# Mutating a nanobody against tRNA-specific adenosine deaminase

The target, tRNA-specific adenosine deaminase: MSDVELDHEYWMRHALTLAKRAWDEREVPVGAVLVHNHRVIGEGWNRPIGRHDPTAHAEIMALRQGGLVLQNYRLLDTTLYVTLEPCVMCAGAMVHSRIGRVVFGARDAKTGAAGSLIDVLHHPGMNHRVEIIEGVLRDECATLLSDFFRMRRQEIKALKKADRAEGAGPAV

The starting nanobody (VHH): QVQLQESGGGLVQPGGSLRLSCAASGSDFSKTPMGWYRQPPGKQREWVATIFTLGGTAYADSVKGRFAISRDNAKNTVYLQMNDLKPEDTAVYYCNAEYSGSDSWGQGTQVTVSS

The two are predicted to dock like this:
């Protein structure tokens, strides 16, 4: 394993730690870290439910902090590590902020905008090209997500079961 | 909302040191990135330093190497150690939870660097 690959795994584990915070808050467990010159300049984890903010994705949080640290909305020569392929919103924010590179763990077939559903980052109409590196700690990132959704399905089934056992019929 | 109380300001000669404190309440401090800001006389508020929840720190170029931000999660407190102070560092210093997006600012703590 090359030294570059070990560095990417190091930062992705940082993003995974942040993703687990989202899990603890009952949010879809996505985490992100923005790195410049080998230093953290932004941290983020998914919080749209708890913040009542449809834009409160891990990537957006990390990018906002990076803008503060660099005193610039253009975040040149930065690398954003995120545990899940970015959606259209976050991919657009990456282009707009001029980050150098995104590194992601797992693909998102449903909403991913780095090649799965759509390719926003390399769309020929974009005025900035973000380098993409995918699959860093892929299995660990994917397992965290699948475990979360399995847990949520089991909770919903248990609640429906309890509602039928308690009441005369469903309330909602 | 997080309540924030700054302290430790004062009058100091150039080259001197001060340590500012910011006590936080009302939210989970250990999961909150914290920052220091300052407003010099007649100028807009400017960012000074940030401490991230997993230990990283970042500094404005004007203070790098002279200031050190730290946190004590057990005391819900963030600190700013200010060394080699210069007249340009004269300002009201504020802390803020950088993650909140809050536009609410307290009274801050005055730092005056003068001979």
């Amino acid at each position: 394993m090359s030294d570059v690959e070990l560095d990417h795994e190091y930062w992705m584990r940082h993003a995974l730690t942040l993703a687990k915070r989202a899990w603890d808050e009952r949010e879809v467990p996505v985490g992100a870290v923005l790195v410049h010159n080998h230093r953290v300049i932004g941290e983020g984890w998914n919080r749209p439910i708890g913040r009542h903010d449809p834009t409160a994705h891990a990537e957006i949080m990390a990018l906002r902090q990076g803008g503060l640290v660099l005193q610039n909305y253009r975040l040149l020569d930065t690398t954003l590590y995120v545990t899940l392929e970015p959606c259209v919103m976050c991919a657009g924010a990456m282009v707009h902020s001029r980050i150098g590179r995104v590194v992601f763990g797992a693909r998102d077939a449903k909403t991913g905008a780095a090649g799965s559903l759509i390719d926003v980052l390399h769309h020929p109409g974009m005025n900035h090209r973000v380098e993409i590196i995918e699959g860093v700690l892929r299995d660990e990132c994917a397992t965290l997500l699948s475990d979360f959704f399995r847990m949520r399905r089991q909770e919903i089934k248990a609640l429906k079961k309890a509602d039928r056992a308690e009441g005369a019929g469903p309330a909602v | 909302q997080v309540q924030l109380q700054e302290s430790g300001g004062g009058l100091v000669q150039p080259g001197g040191s001060l340590r500012l404190s910011c006590a936080a309440s009302g939210s989970d401090f250990s999961k909150t990135p914290m920052g220091w800001y300052r407003q010099p006389p007649g100028k807009q508020r400017e960012w000074v330093a940030t401490i991230f929840t997993l230990g990283g720190t970042a500094y404005a170029d004007s203070v790098k190497g002279r200031f050190a931000i730290s946190r004590d999660n057990a005391k819900n407190t963030v600190y700013l150690q200010m060394n080699d102070l210069k007249p340009e560092d004269t300002a009201v210093y504020y802390c803020n939870a950088e993650y909140s997006g809050s536009d609410s600012w307290g009274q801050g703590t005055q730092v005056t660097v003068s001979s």

Residues are numbered sequentially along each chain, not by an antibody scheme. All structures and effects on binding are computed rather than measured, with designs compared by a model's score for the interface.

The site spans helices, strands and loops of the target. In the binder's CDR2 loop, F52 lies against the target's V40 to E43 strand and helical Q65. Binder T53 hydrogen-bonds to target R21 and E43, while binder L54 rests on the helix carrying H14, T17, L18 and R21.

The binder's framework residues Y37, W47 and A58 cover the target patch around L68 and V69. K31 in CDR1 leans on target R21, and Y99 in CDR3 meets target R47, R51 and M61. Each trial is compared with the reference, the best design so far, which is initially the starting nanobody.

## Trial 1: A to L at position 58

Mutating A to L at position 58 decreases predicted affinity. The framework alanine sits against target V69, whereas the leucine variant cannot be placed reliably. Leucine is a reasonable chemical partner for valine, so the likely difficulty is a lack of room. A58 stays.

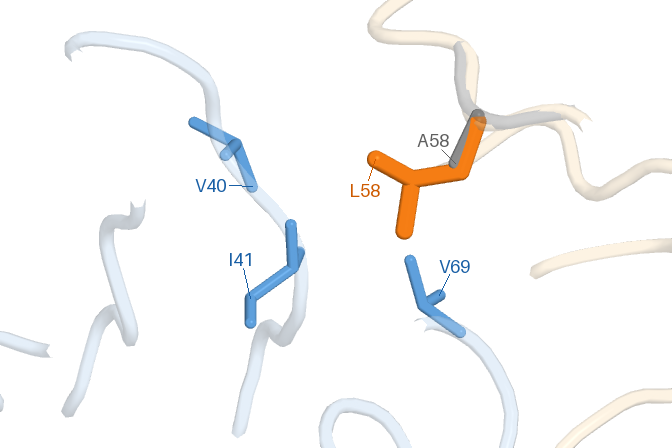
A to L at position 58, overlaid on the earlier pose, with the old side chain gray, the new one orange and target V40, I41 and V69 blue. Only one of the repeated predictions is pictured each time, with dashes for its possible hydrogen bonds; the text counts only contacts that most of the models share.

## Trial 2: F to W at position 52

With F to W at position 52, the design ranks lower. Binder F52 fits against target V40, I41, G42, E43 and Q65, but the model finds no dependable arrangement with tryptophan. Since G42 has no side chain, a flat ring can approach the strand closely, and the larger indole may overfill that space.

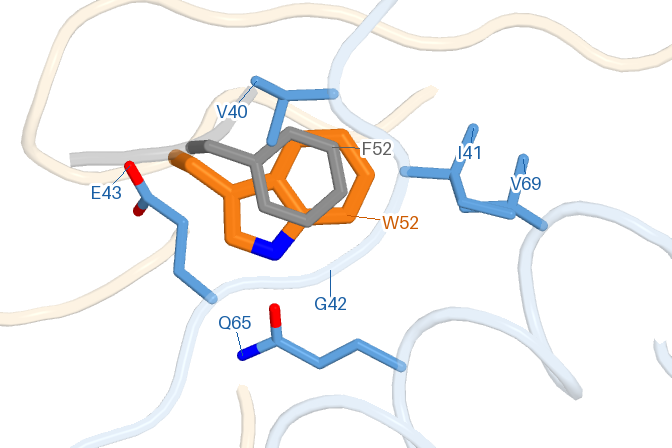
F to W at position 52, beside target V40 to E43, Q65 and V69.

## Trial 3: T to S at position 53 and L to F at position 54

The combination of T to S at position 53 and L to F at position 54 is inferior by the score. In the reference, T53 hydrogen-bonds to target R21 and E43, and L54 nestles against the H14 to R21 helix. The variant's placement is uncertain. Serine keeps a hydroxyl while phenylalanine adds rigid bulk, but this trial cannot separate their effects.

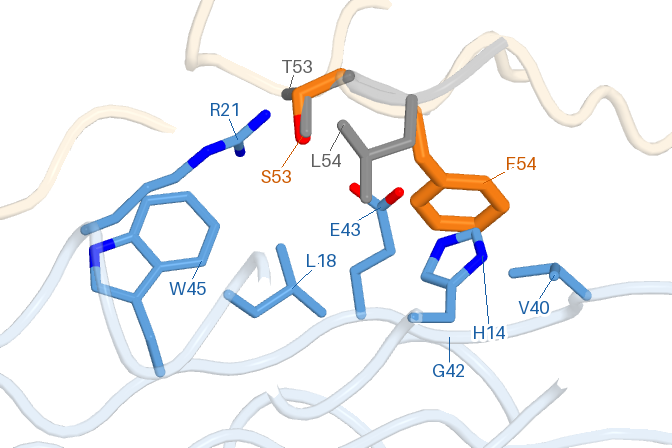
T to S at position 53 and L to F at position 54, overlaid on the earlier pose near target H14, L18, R21 and E43.

## Trial 4: F to L at position 52 and T to R at position 53

Predicted affinity decreases when F to L at position 52 accompanies T to R at position 53. The pair removes the ring lying on the target strand and the hydroxyl bonded to target R21 and E43, and no trustworthy pose emerges. Arginine might pair with E43, but it would also bring a long, positive side chain close to R21.

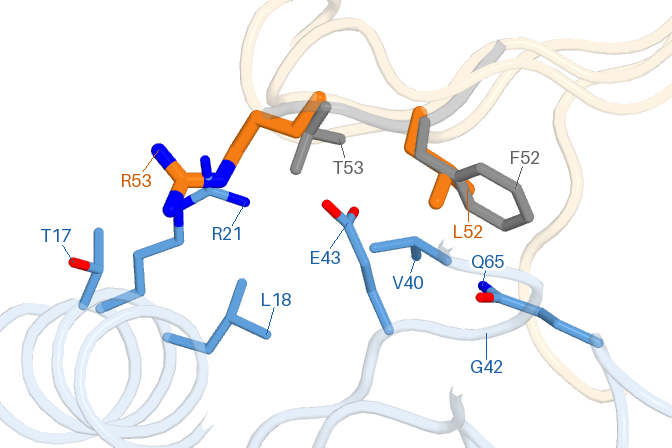
F to L at position 52 and T to R at position 53, overlaid on the earlier pose near target R21, V40, E43 and Q65.

## Trial 5: F to L at position 52

On its own, F to L at position 52 also ranks lower, so the previous loss need not be blamed on arginine. The model again fails to settle on a binding mode. Leucine is hydrophobic but branched, which suggests that the surface over target G42 needs a flat face as well as a nonpolar one.

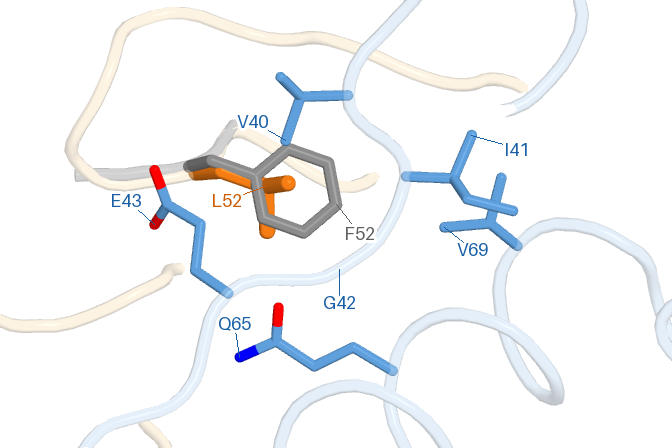
F to L at position 52, with target V40 to E43, Q65 and V69.

## Trial 6: F to Y at position 52

Changing F to Y at position 52 lowers predicted affinity. Tyrosine preserves the ring that contacts the target strand, yet the variant's pose is too uncertain to interpret. The added hydroxyl may lack space, or may be buried without a hydrogen-bond partner.

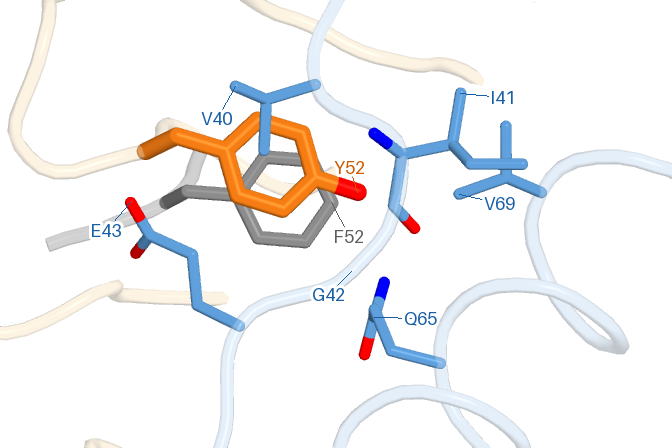
F to Y at position 52, near target V40 to E43, Q65 and V69.

## Trial 7: T to A at position 53

T to A at position 53 leaves the ranking essentially unchanged. The side-chain hydrogen bonds to target R21 and E43 disappear, the backbone bond to E43 survives, and binder P33 gains contact with target W45. The hydroxyl's bonds may barely repay the cost of shedding water, or the new packing may compensate. The starting design remains the reference.

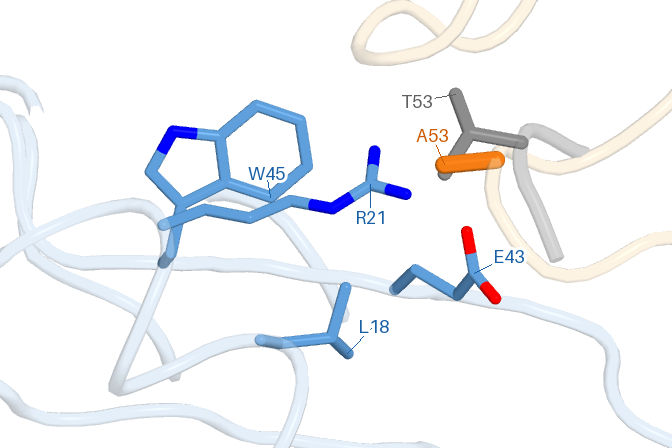
T to A at position 53, among target L18, R21, E43 and W45.

## Trial 8: T in place of F at position 52

The variant with F to T at position 52 is inferior by the score. It has no well-defined position on the target, so its contacts are unknown. Small, polar threonine probably cannot cover the strand as phenylalanine does, and F52 is retained.

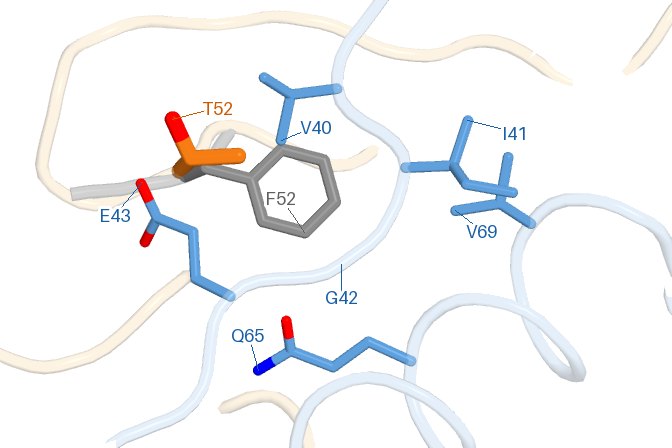
F to T at position 52, overlaid on the earlier pose beside target V40 to E43, Q65 and V69.

## Trial 9: K to Y at position 31

Mutating K to Y at position 31 increases predicted affinity. The CDR1 lysine lies against target R21, and tyrosine keeps that contact while also reaching target W45. An aromatic ring suits both arginine and tryptophan, and removing a positive charge beside R21 may help too. This variant becomes the reference.

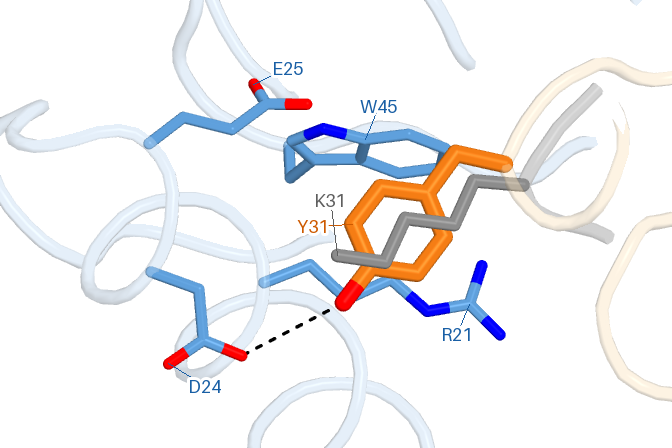
K to Y at position 31, with target R21, D24, E25 and W45.

## Trial 10: P to I at position 33

With P to I at position 33, the design ranks higher. Proline only grazes target Q65, and isoleucine makes similarly faint contact with E43 and Q65. Elsewhere, binder S100 gains packing against target R47, while binder W47 loses target Q71. The local contacts do not explain the gain, although replacing proline could let CDR1 settle differently. I33 is carried forward with Y31.

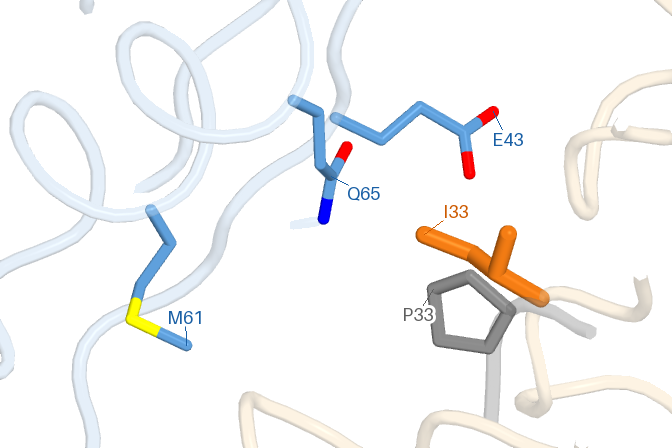
P to I at position 33, near target E43, M61 and Q65.

## Trial 11: F to L at position 52, alongside Y31 and I33

Repeated in the current reference, F to L at position 52 sharply decreases predicted affinity. Once the ring on the target strand is gone, the model can no longer place the binder with confidence. The CDR1 mutations evidently do not make up for its absence, and F52 stays.

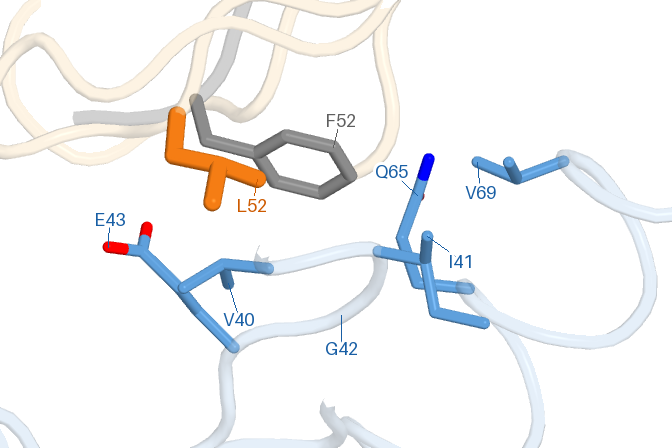
F to L at position 52, beside target V40 to E43, Q65 and V69.

## Trial 12: G to R at position 101

G to R at position 101 is superior by the score. The CDR3 glycine makes a backbone hydrogen bond to target R51, whereas arginine merely brushes G50 and R51.

More happens elsewhere. Binder E98 gains a salt bridge to target R47, binder I33 meets target W45, and binder Y99 recovers the backbone bond to R51 seen at the start. Binder F52 loses contact with target Q65. The benefit may therefore come from reshaping CDR3, since replacing glycine restricts the backbone. R101 joins the reference.

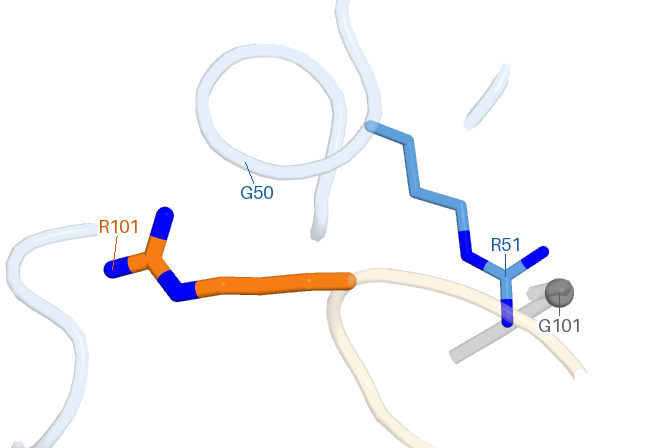
G to R at position 101, with the old binder overlaid on the new pose near target G50 and R51.

## Trial 13: G to N at position 56 and S to G at position 102

Together, G to N at position 56 and S to G at position 102 increase predicted affinity. In CDR2, G56 has no persistent partner, while N56 rests against target V40. In CDR3, the light touch of S102 on target R51 becomes a backbone hydrogen bond from G102, and Y99 adds a backbone bond to target R47.

Asparagine may extend coverage of the strand, and glycine may let CDR3 turn toward the arginines. Neither mutation is tested alone, so the gain belongs to the pair. Both are kept.

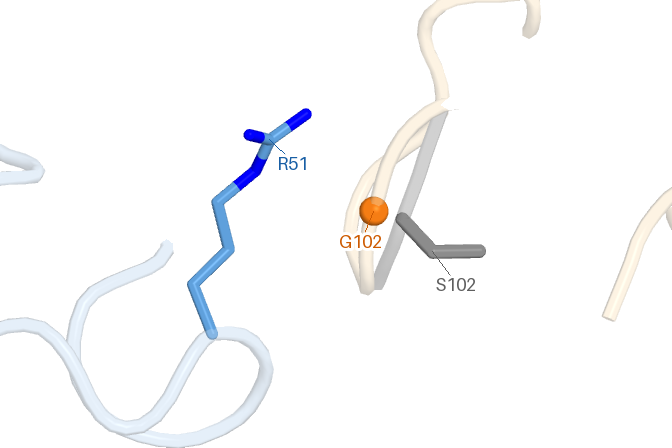
S to G at position 102, beside target R51.

## Trial 14: D to S at position 103

Predicted affinity holds about level with D to S at position 103. Aspartate forms a salt bridge with target R51, and serine makes no lasting contact. Binder E98, however, picks up a salt bridge to R51 while giving up its hydrogen bond to target Q65. One acidic residue appears able to cover for the other. The reference keeps D103.

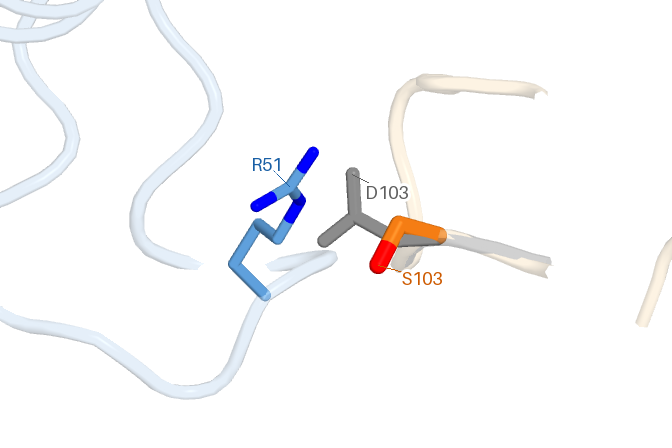
D to S at position 103, with target R51.

## Trial 15: E to R at position 98

The design with E to R at position 98 ranks far lower. Glutamate makes a salt bridge to target R47 and a hydrogen bond to Q65, whereas arginine only lies against Q65. Reversing the charge near target R47 and R51 probably turns attraction into repulsion.

The disturbance also spreads. Binder I33 and T53 lose target W45, binder Y37 loses target L68, and binder K64 approaches the like-charged target R39. New packing of binder I33 on Q65 and binder L54 on L18 does not offset this. E98 stays.

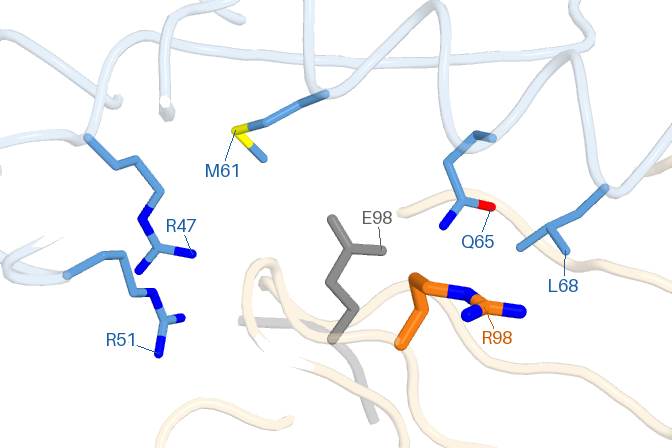
E to R at position 98, among target R47, R51, M61, Q65 and L68.

## Trial 16: G to V at position 102

G to V at position 102 is inferior by the score. Glycine's backbone hydrogen bond to target R51 gives way to a glancing contact, much like that of the original serine. Both observations suggest that a side chain here hinders the backbone geometry needed for the bond. G102 is retained.

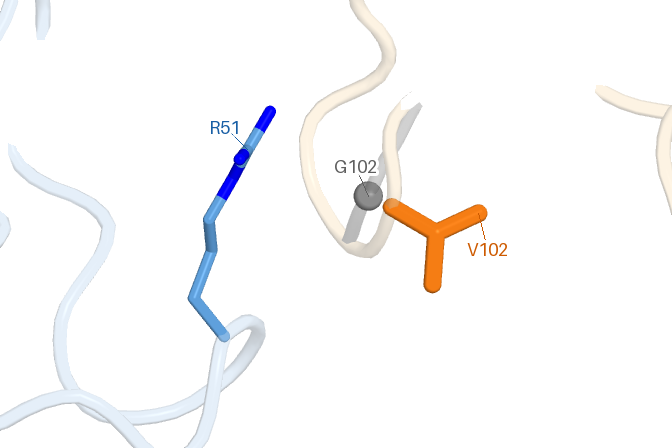
G to V at position 102, beside target R51.

## The final design

The best design is the one from trial 13: QVQLQESGGGLVQPGGSLRLSCAASGSDFSYTIMGWYRQPPGKQREWVATIFTLGNTAYADSVKGRFAISRDNAKNTVYLQMNDLKPEDTAVYYCNAEYSRGDSWGQGTQVTVSS

It carries Y31, I33, N56, R101 and G102, and ranks far higher than the starting nanobody. Its interface is predicted with confidence. In this complex, binder Y31 lies on target R21 and hydrogen-bonds to D24, binder I33 contacts target W45, and binder F52 again reaches target Q65. Binder S100 hydrogen-bonds to target E25 and W45.

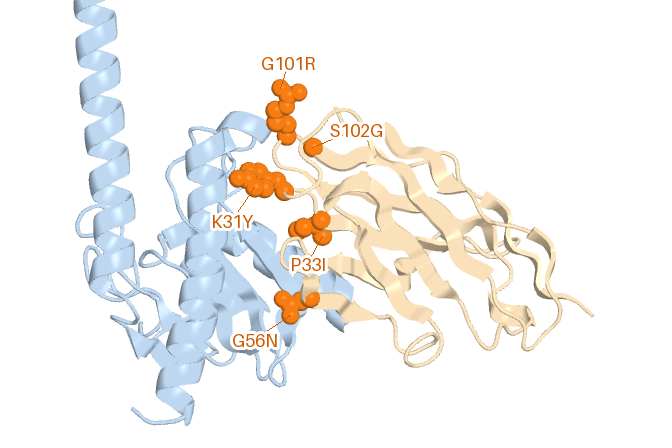
The whole final complex, with the target pale blue, the binder pale orange and side chains that differ from the start shown as orange spheres.

## What this target wants from a binder

The predictions favor phenylalanine at binder position 52, over the target's V40 to E43 strand. Tryptophan, tyrosine, leucine and threonine all fare worse. The best design surrounds that ring with L54 on the neighboring helix, N56 on target V40, and Y37, W47 and a small A58 on the L68 and V69 patch. Position 53 accepts threonine or alanine, both of which keep the backbone bond to target E43.

In CDR1, the model prefers aromatic tyrosine to lysine at position 31, beside target R21, and isoleucine to proline at position 33.

In CDR3, it favors acidic side chains and backbone hydrogen bonds directed at target R47 and R51. That means glutamate at position 98 and glycine at 102, with arginine preferred to glycine at 101, perhaps for loop shape. D103 can give way to serine with E98 present. The changes to avoid, by these predictions, are replacing F52, putting a positive charge at 98, and adding bulk at 58 or 102.